# A nanobody against a Gemmatimonadota DUF4399 domain-containing protein

Target sequence: MNNSRKLSLAVLTIALLACGDTPLAETDADPASDAPIGTVTITQPATGSQVMGGNVTMSLQVAGFPIVPAGDMTSGTGHHHLYLDADLTGVGEPVPTIPGSIIHMGDGSSEYTFEGVAPGEHRLIAVVADGIHIPLQPWIVDTVTFTVN

Starting nanobody (VHH): EVQLVESGGGVVQPGRSLRLSCAASGFYFRYYAMHWVRQAPGKGLEWIGNIYGNSEAEYNPSLKSLVTISRDDSTNTLYLQMNSLRAEDTAIYYCARAFYYDDHHPEKVDFDSWGKGTLVTVSS

Predicted structure:
Amino acid sequence: MNNSRKLSLAVLTIALLACGDTPLAETDADPASDAPIGTVTITQPATGSQVMGGNVTMSLQVAGFPIVPAGDMTSGTGHHHLYLDADLTGVGEPVPTIPGSIIHMGDGSSEYTFEGVAPGEHRLIAVVADGIHIPLQPWIVDTVTFTVN
Amino acid sequence: EVQLVESGGGVVQPGRSLRLSCAASGFYFRYYAMHWVRQAPGKGLEWIGNIYGNSEAEYNPSLKSLVTISRDDSTNTLYLQMNSLRAEDTAIYYCARAFYYDDHHPEKVDFDSWGKGTLVTVSS
């Protein structure tokens, strides 16, 4: 542990002198060709949480890109989809429509309430897809598990 | 390219049954909710019902006792069974694919693909 403190001080000084390898020096590489344009996070419910009763309200946040309504094919945009107790579809396949399980939030909203969710353990996947419901690639997804009492 | 082709229309007598088909191609049929809509002469469009990828169906309450919607995902075919046909069931029958769907407002559905329709004439 003592050697890491001494190395940190020396590395910081050398890094300032050898700044030819900064992140800005890599800007001529095609950015984000294999990276998602941003992230989605299920902010409610939290993984491992417990929800009382059969009404489960969930909330989403994104970073790095705008949410737009369904039908808008603007590059670098999408809208929310939810998979309750279901697996993601394959790459290039549209998000299905299954009442109570696979949900389209086509108005561009970021909250949804599942009603009548059975007691027990559940898995929720949030997926961002384009205006014709094809999930963006690379995947913009988040997954939580929770329990209904 | 998305294609929807209705068939099975024709002239039938009142009280008879008829089964319409819609052949789908150019998309992942099993992942889309599919709808039947009709238009009687001189009238607006009337929603008949829809069927989801899990084969659950919903119907216009005024038609629920007269129609059944089914799908065969192995042949990409949508079906409408109509029973006890009446003169007022004379219409052009269309199948349609929903693309805009908002589960906050399930009554708000936009269709991006329609068939050309099949004419059903119910006459004595």

The site consisted mostly of target loops, chiefly the stretch from T89 to S109, with A70, G71, I132, H133 and the strand residues E111 and Y112. The nanobody's CDR1 lay against target E93 and P94, CDR2 against T97 to P99, and CDR3 across much of the remainder. Numbering is sequential along each chain and follows no antibody scheme.

All structures were computer models, and every effect on binding was predicted from them, not measured.

## CDR2 and CDR3

The substitution G53->A, in CDR2, gave a predicted gain over the starting design. Glycine had only grazed target T97 and I98, whereas alanine packed against I98 and made a main-chain hydrogen bond with T97. Binder H104 also picked up target M105. The methyl group probably added nonpolar contact while steadying a flexible backbone. This design became the incumbent, the best so far and the basis for the next.

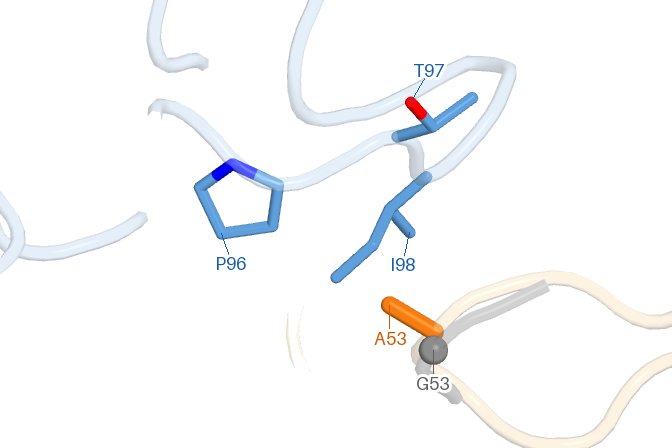
G53->A beside target P96, T97 and I98, with the old binder laid onto the new pose, the old residue gray, the new one orange and the target's blue. Each close-up shows one of several predicted models, with close polar atoms joined by dashes; the text follows the consensus of the predictions, so the two can differ.

With D102->Q, in CDR3, predicted binding was essentially unchanged. Aspartate had hydrogen-bonded to the backbone of target G106 but sat near the like charge of D107. Glutamine still touched D107 and gave up G106, whose backbone paired with binder Y101 in a shifted pose. Relief of repulsion may have offset the lost contacts. The incumbent kept its aspartate.

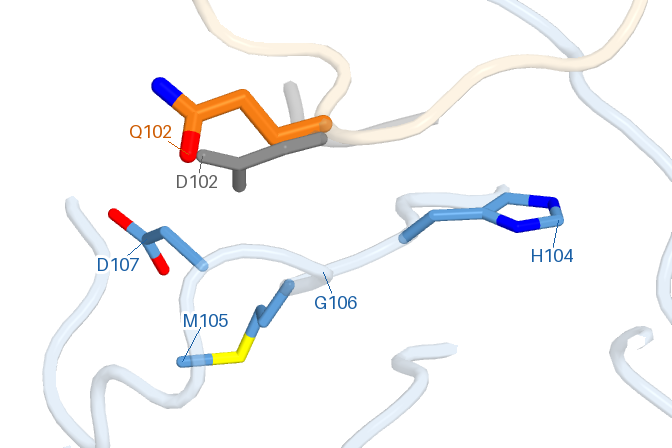
D102->Q with target H104, M105, G106 and D107.

Farther along CDR3, V109->P ranked worse. Valine had merely brushed target R5, and proline found no lasting partner, but the pose moved and binder H104 lost target M105. Proline restricts the backbone and lacks an amide hydrogen, so it may have distorted the loop.

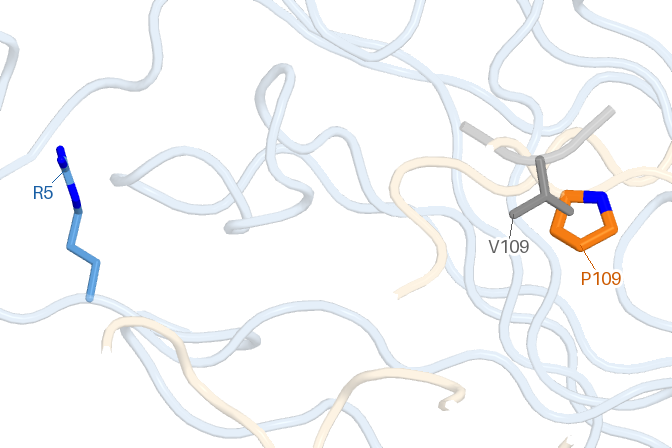
V109->P with target R5.

## The CDR1 tyrosines

Y31->D brought a large predicted loss. The tyrosine had rested against target E93, P94 and P96, hydrogen-bonding to E93 and, backbone to backbone, to T97. The variant could not be placed reliably. The likely cost was removing a ring suited to proline surfaces while bringing a negative charge toward a glutamate.

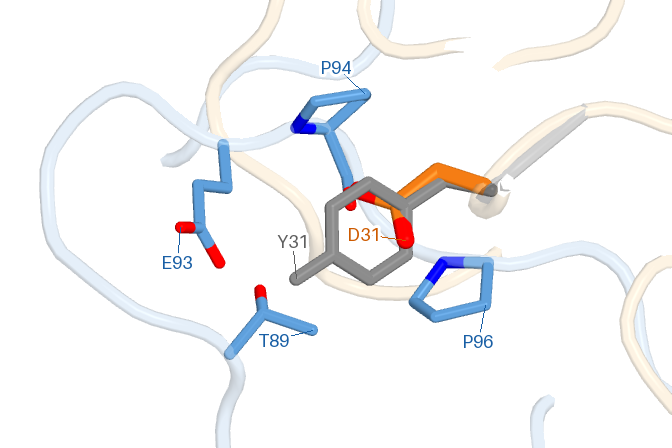
Y31->D laid onto the earlier pose, with target T89, E93, P94 and P96.

Y28->F left predicted affinity about where it was. Both rings packed against target E93 and P94, suggesting that the hydroxyl contributed little here. The incumbent retained tyrosine.

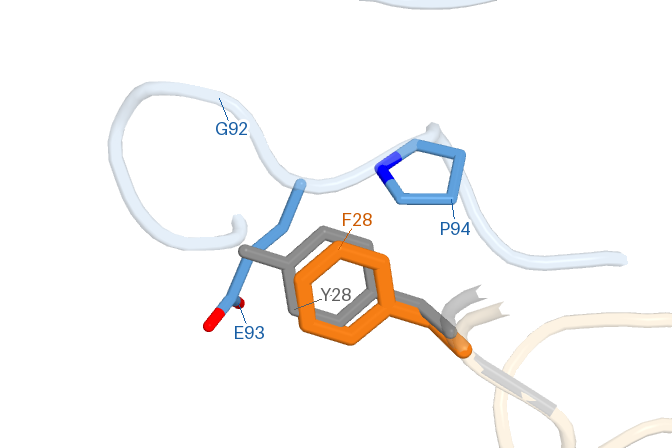
Y28->F beside target G92, E93 and P94.

## Along CDR3

Predicted binding was reduced by Y100->R. Tyrosine had contacted target A70 and G106 and hydrogen-bonded to the G106 backbone. With arginine the modelled pose was uncertain, but a flexible, charged chain was plausibly a poor replacement for a ring against these small, uncharged residues.

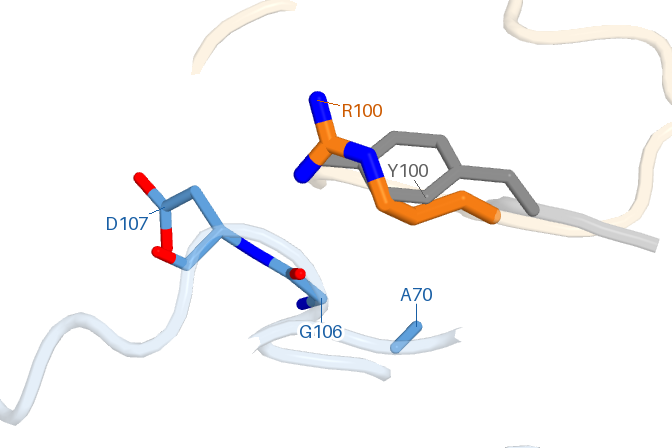
Y100->R with target A70, G106 and D107.

The D103->G design ranked far worse. Aspartate had packed against target I103 and Y112 and held the backbone of target H104 through both its side chain and main chain. No dependable pose emerged for glycine, which removed the carboxylate and probably loosened the backbone needed for that pairing.

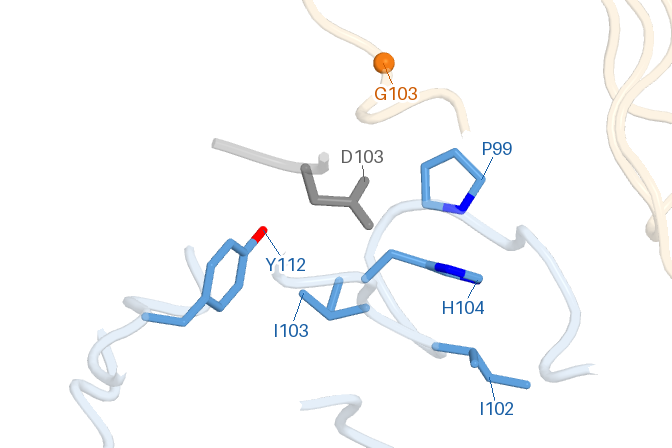
D103->G laid onto the earlier pose, with target P99, I102, I103, H104 and Y112.

For F99->R, predicted affinity was much lower. Phenylalanine had lain against target G71 and I132, with a backbone hydrogen bond to H133. The variant's placement was too uncertain to read, though burying a charge against this largely nonpolar patch would be expected to be costly.

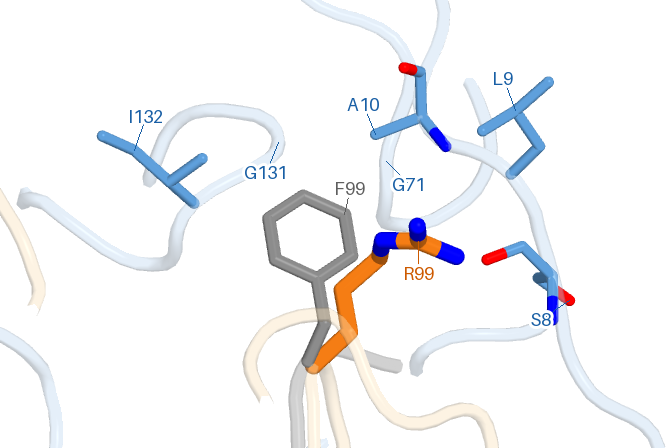
F99->R laid onto the earlier pose, with target residues including G71, G131 and I132.

F111->L, near the base of CDR3, produced a large predicted gain and joined A53 in the incumbent. Neither side chain touched the target consistently, so direct contacts did not explain the result. The pose shifted, however. Binder F99 now packed against target H133, and the backbone hydrogen bond to that histidine passed from F99 to Y100, which left target A70 and G106 for T97. The smaller leucine may have let the loop settle differently.

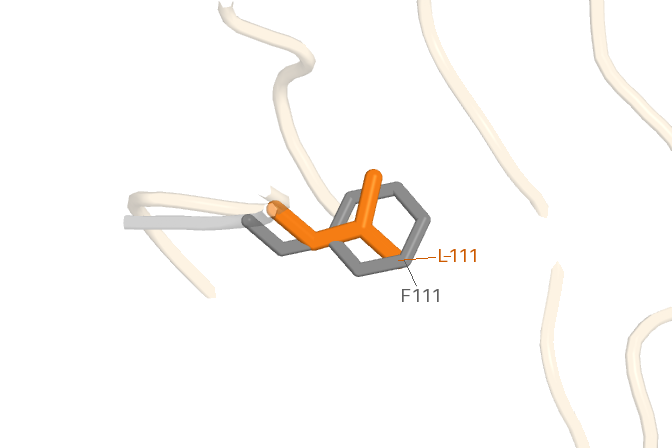
F111->L with the old binder laid onto the new pose and no target residue near enough to draw.

On that background, Y100->F greatly improved predicted binding and was carried forward. Where tyrosine had packed against target T97, phenylalanine also reached target P99 and H104, keeping the backbone bond to H133. As the pose adjusted, binder A33 met target T97, and binder Y31 and A53 regained main-chain bonds to it. Some contacts went, including binder Y52 with target T97 and the hydrogen bond from binder D102 to target G106. Taken with the arginine result, this suggested a preference for a nonpolar ring, which could tuck in without burying a hydroxyl.

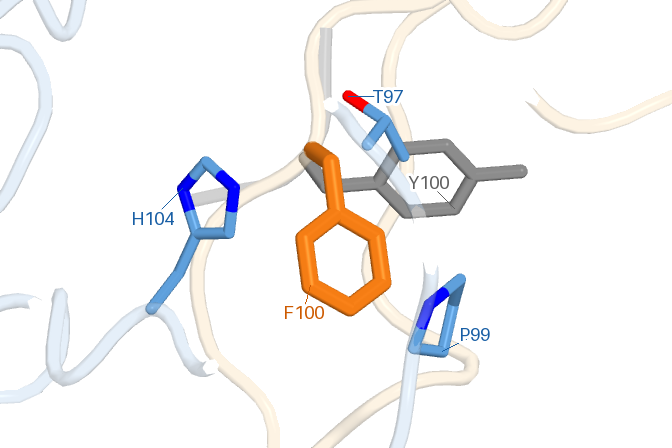
Y100->F with target T97, P99 and H104, the old binder laid onto the new pose.

## Tyrosines of CDR2 and CDR3

Y52->T, in CDR2, ranked far worse than this incumbent. The ring had packed against target P99, while the shorter threonine made no persistent contact. The binder shifted, and its Y31, A33 and A53 lost their interactions with target T97. A new salt bridge from binder R30 to target E93 evidently did not compensate.

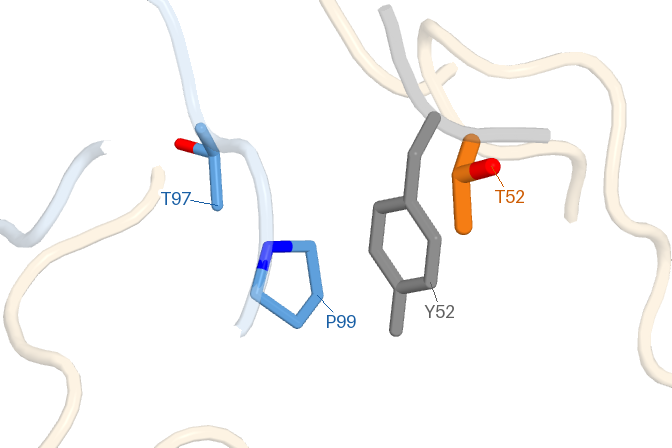
Y52->T with target T97 and P99.

In CDR3, Y101->N sharply reduced predicted binding. Tyrosine had made a main-chain hydrogen bond with target G106, whereas asparagine only skimmed target H104 and G106. Despite new contacts elsewhere, binder Y31, A33 and A53 again lost their hold on target T97. Asparagine could in principle make the same backbone bond, so the ring probably helped position the loop.

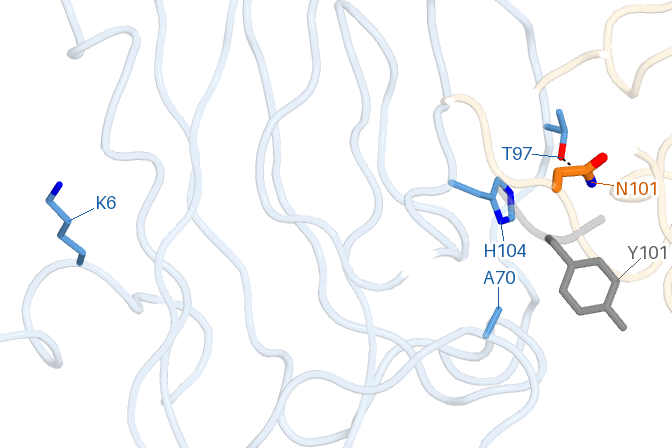
Y101->N with target K6, A70, T97 and H104.

## The base of CDR3

R97->Y gave a large predicted loss, although neither residue had a stable target partner. In the altered pose, binder F100 gained target G71, but packing was lost between binder A33, A53 and F99 and target T97, I98 and A70, respectively. Arginine here often supports the base of CDR3 in antibodies, making an indirect effect plausible.

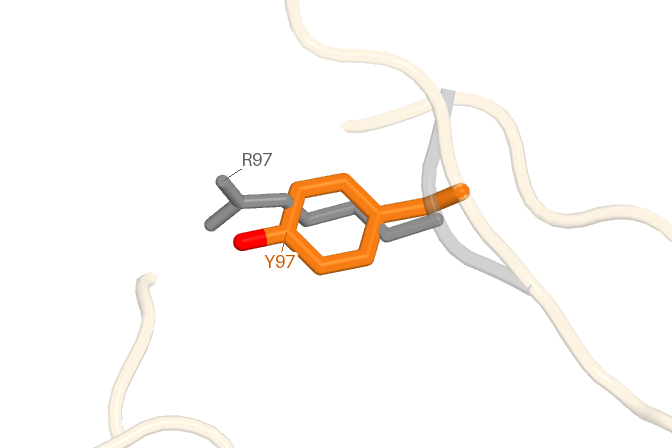
R97->Y with the old binder laid onto the new pose and no target residue within drawing range.

Predicted affinity fell steeply with D110->I. Neither side chain engaged the target steadily. The pose moved, with binder Y52 gaining target T97 and binder H104 losing its packing against target D107, changes that hardly explained so large a loss. The aspartate may have supported the loop through polar interactions within the nanobody.

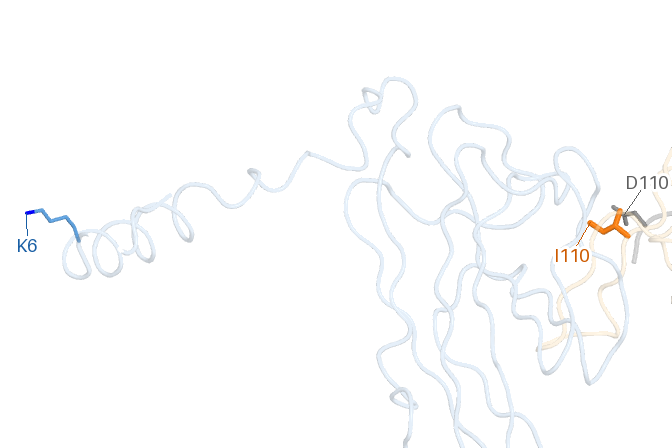
D110->I with target K6.

D112->F ranked far worse than the incumbent. Aspartate had made no sustained target contact, and the variant had no trustworthy pose, so the contacts offered no explanation. A bulky ring in place of a small acid may have disturbed the foot of the loop.

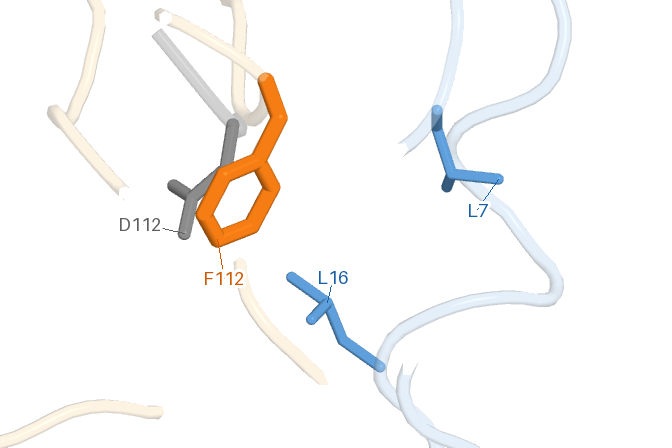
D112->F laid onto the earlier pose, with target L7 and L16.

## The whole interface

The best design was G53->A/Y100->F/F111->L, which ranked far better than the start and had a confidently predicted interface.

Its sequence: EVQLVESGGGVVQPGRSLRLSCAASGFYFRYYAMHWVRQAPGKGLEWIGNIYANSEAEYNPSLKSLVTISRDDSTNTLYLQMNSLRAEDTAIYYCARAFFYDDHHPEKVDLDSWGKGTLVTVSS

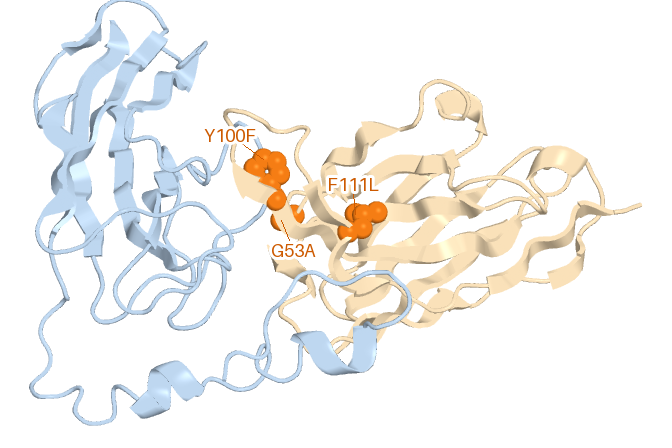
The final complex, with the target pale blue, the binder pale orange and the side chains of G53->A/Y100->F/F111->L as orange spheres.

The predictions favored a binder that laid rings against the target's loops and hydrogen-bonded to their backbone. In CDR1, that meant tyrosine at 31 and either tyrosine or phenylalanine at 28, over target E93 and P94. In CDR2, it meant tyrosine at 52 against target P99 and alanine at 53 beside T97 and I98. In CDR3, the preferred residues were phenylalanine at 99 and 100, tyrosine at 101, and aspartate at 103 to grip the backbone of target H104, while 102 tolerated aspartate or glutamine.

Behind the contact surface, the models favored leucine over phenylalanine at binder position 111, with R97, V109, D110 and D112 retained. They disfavored charges in place of the rings at 31, 99 and 100, small polar side chains at 52 and 101, glycine at 103, proline at 109, and bulky uncharged replacements for the charged residues at the base of CDR3.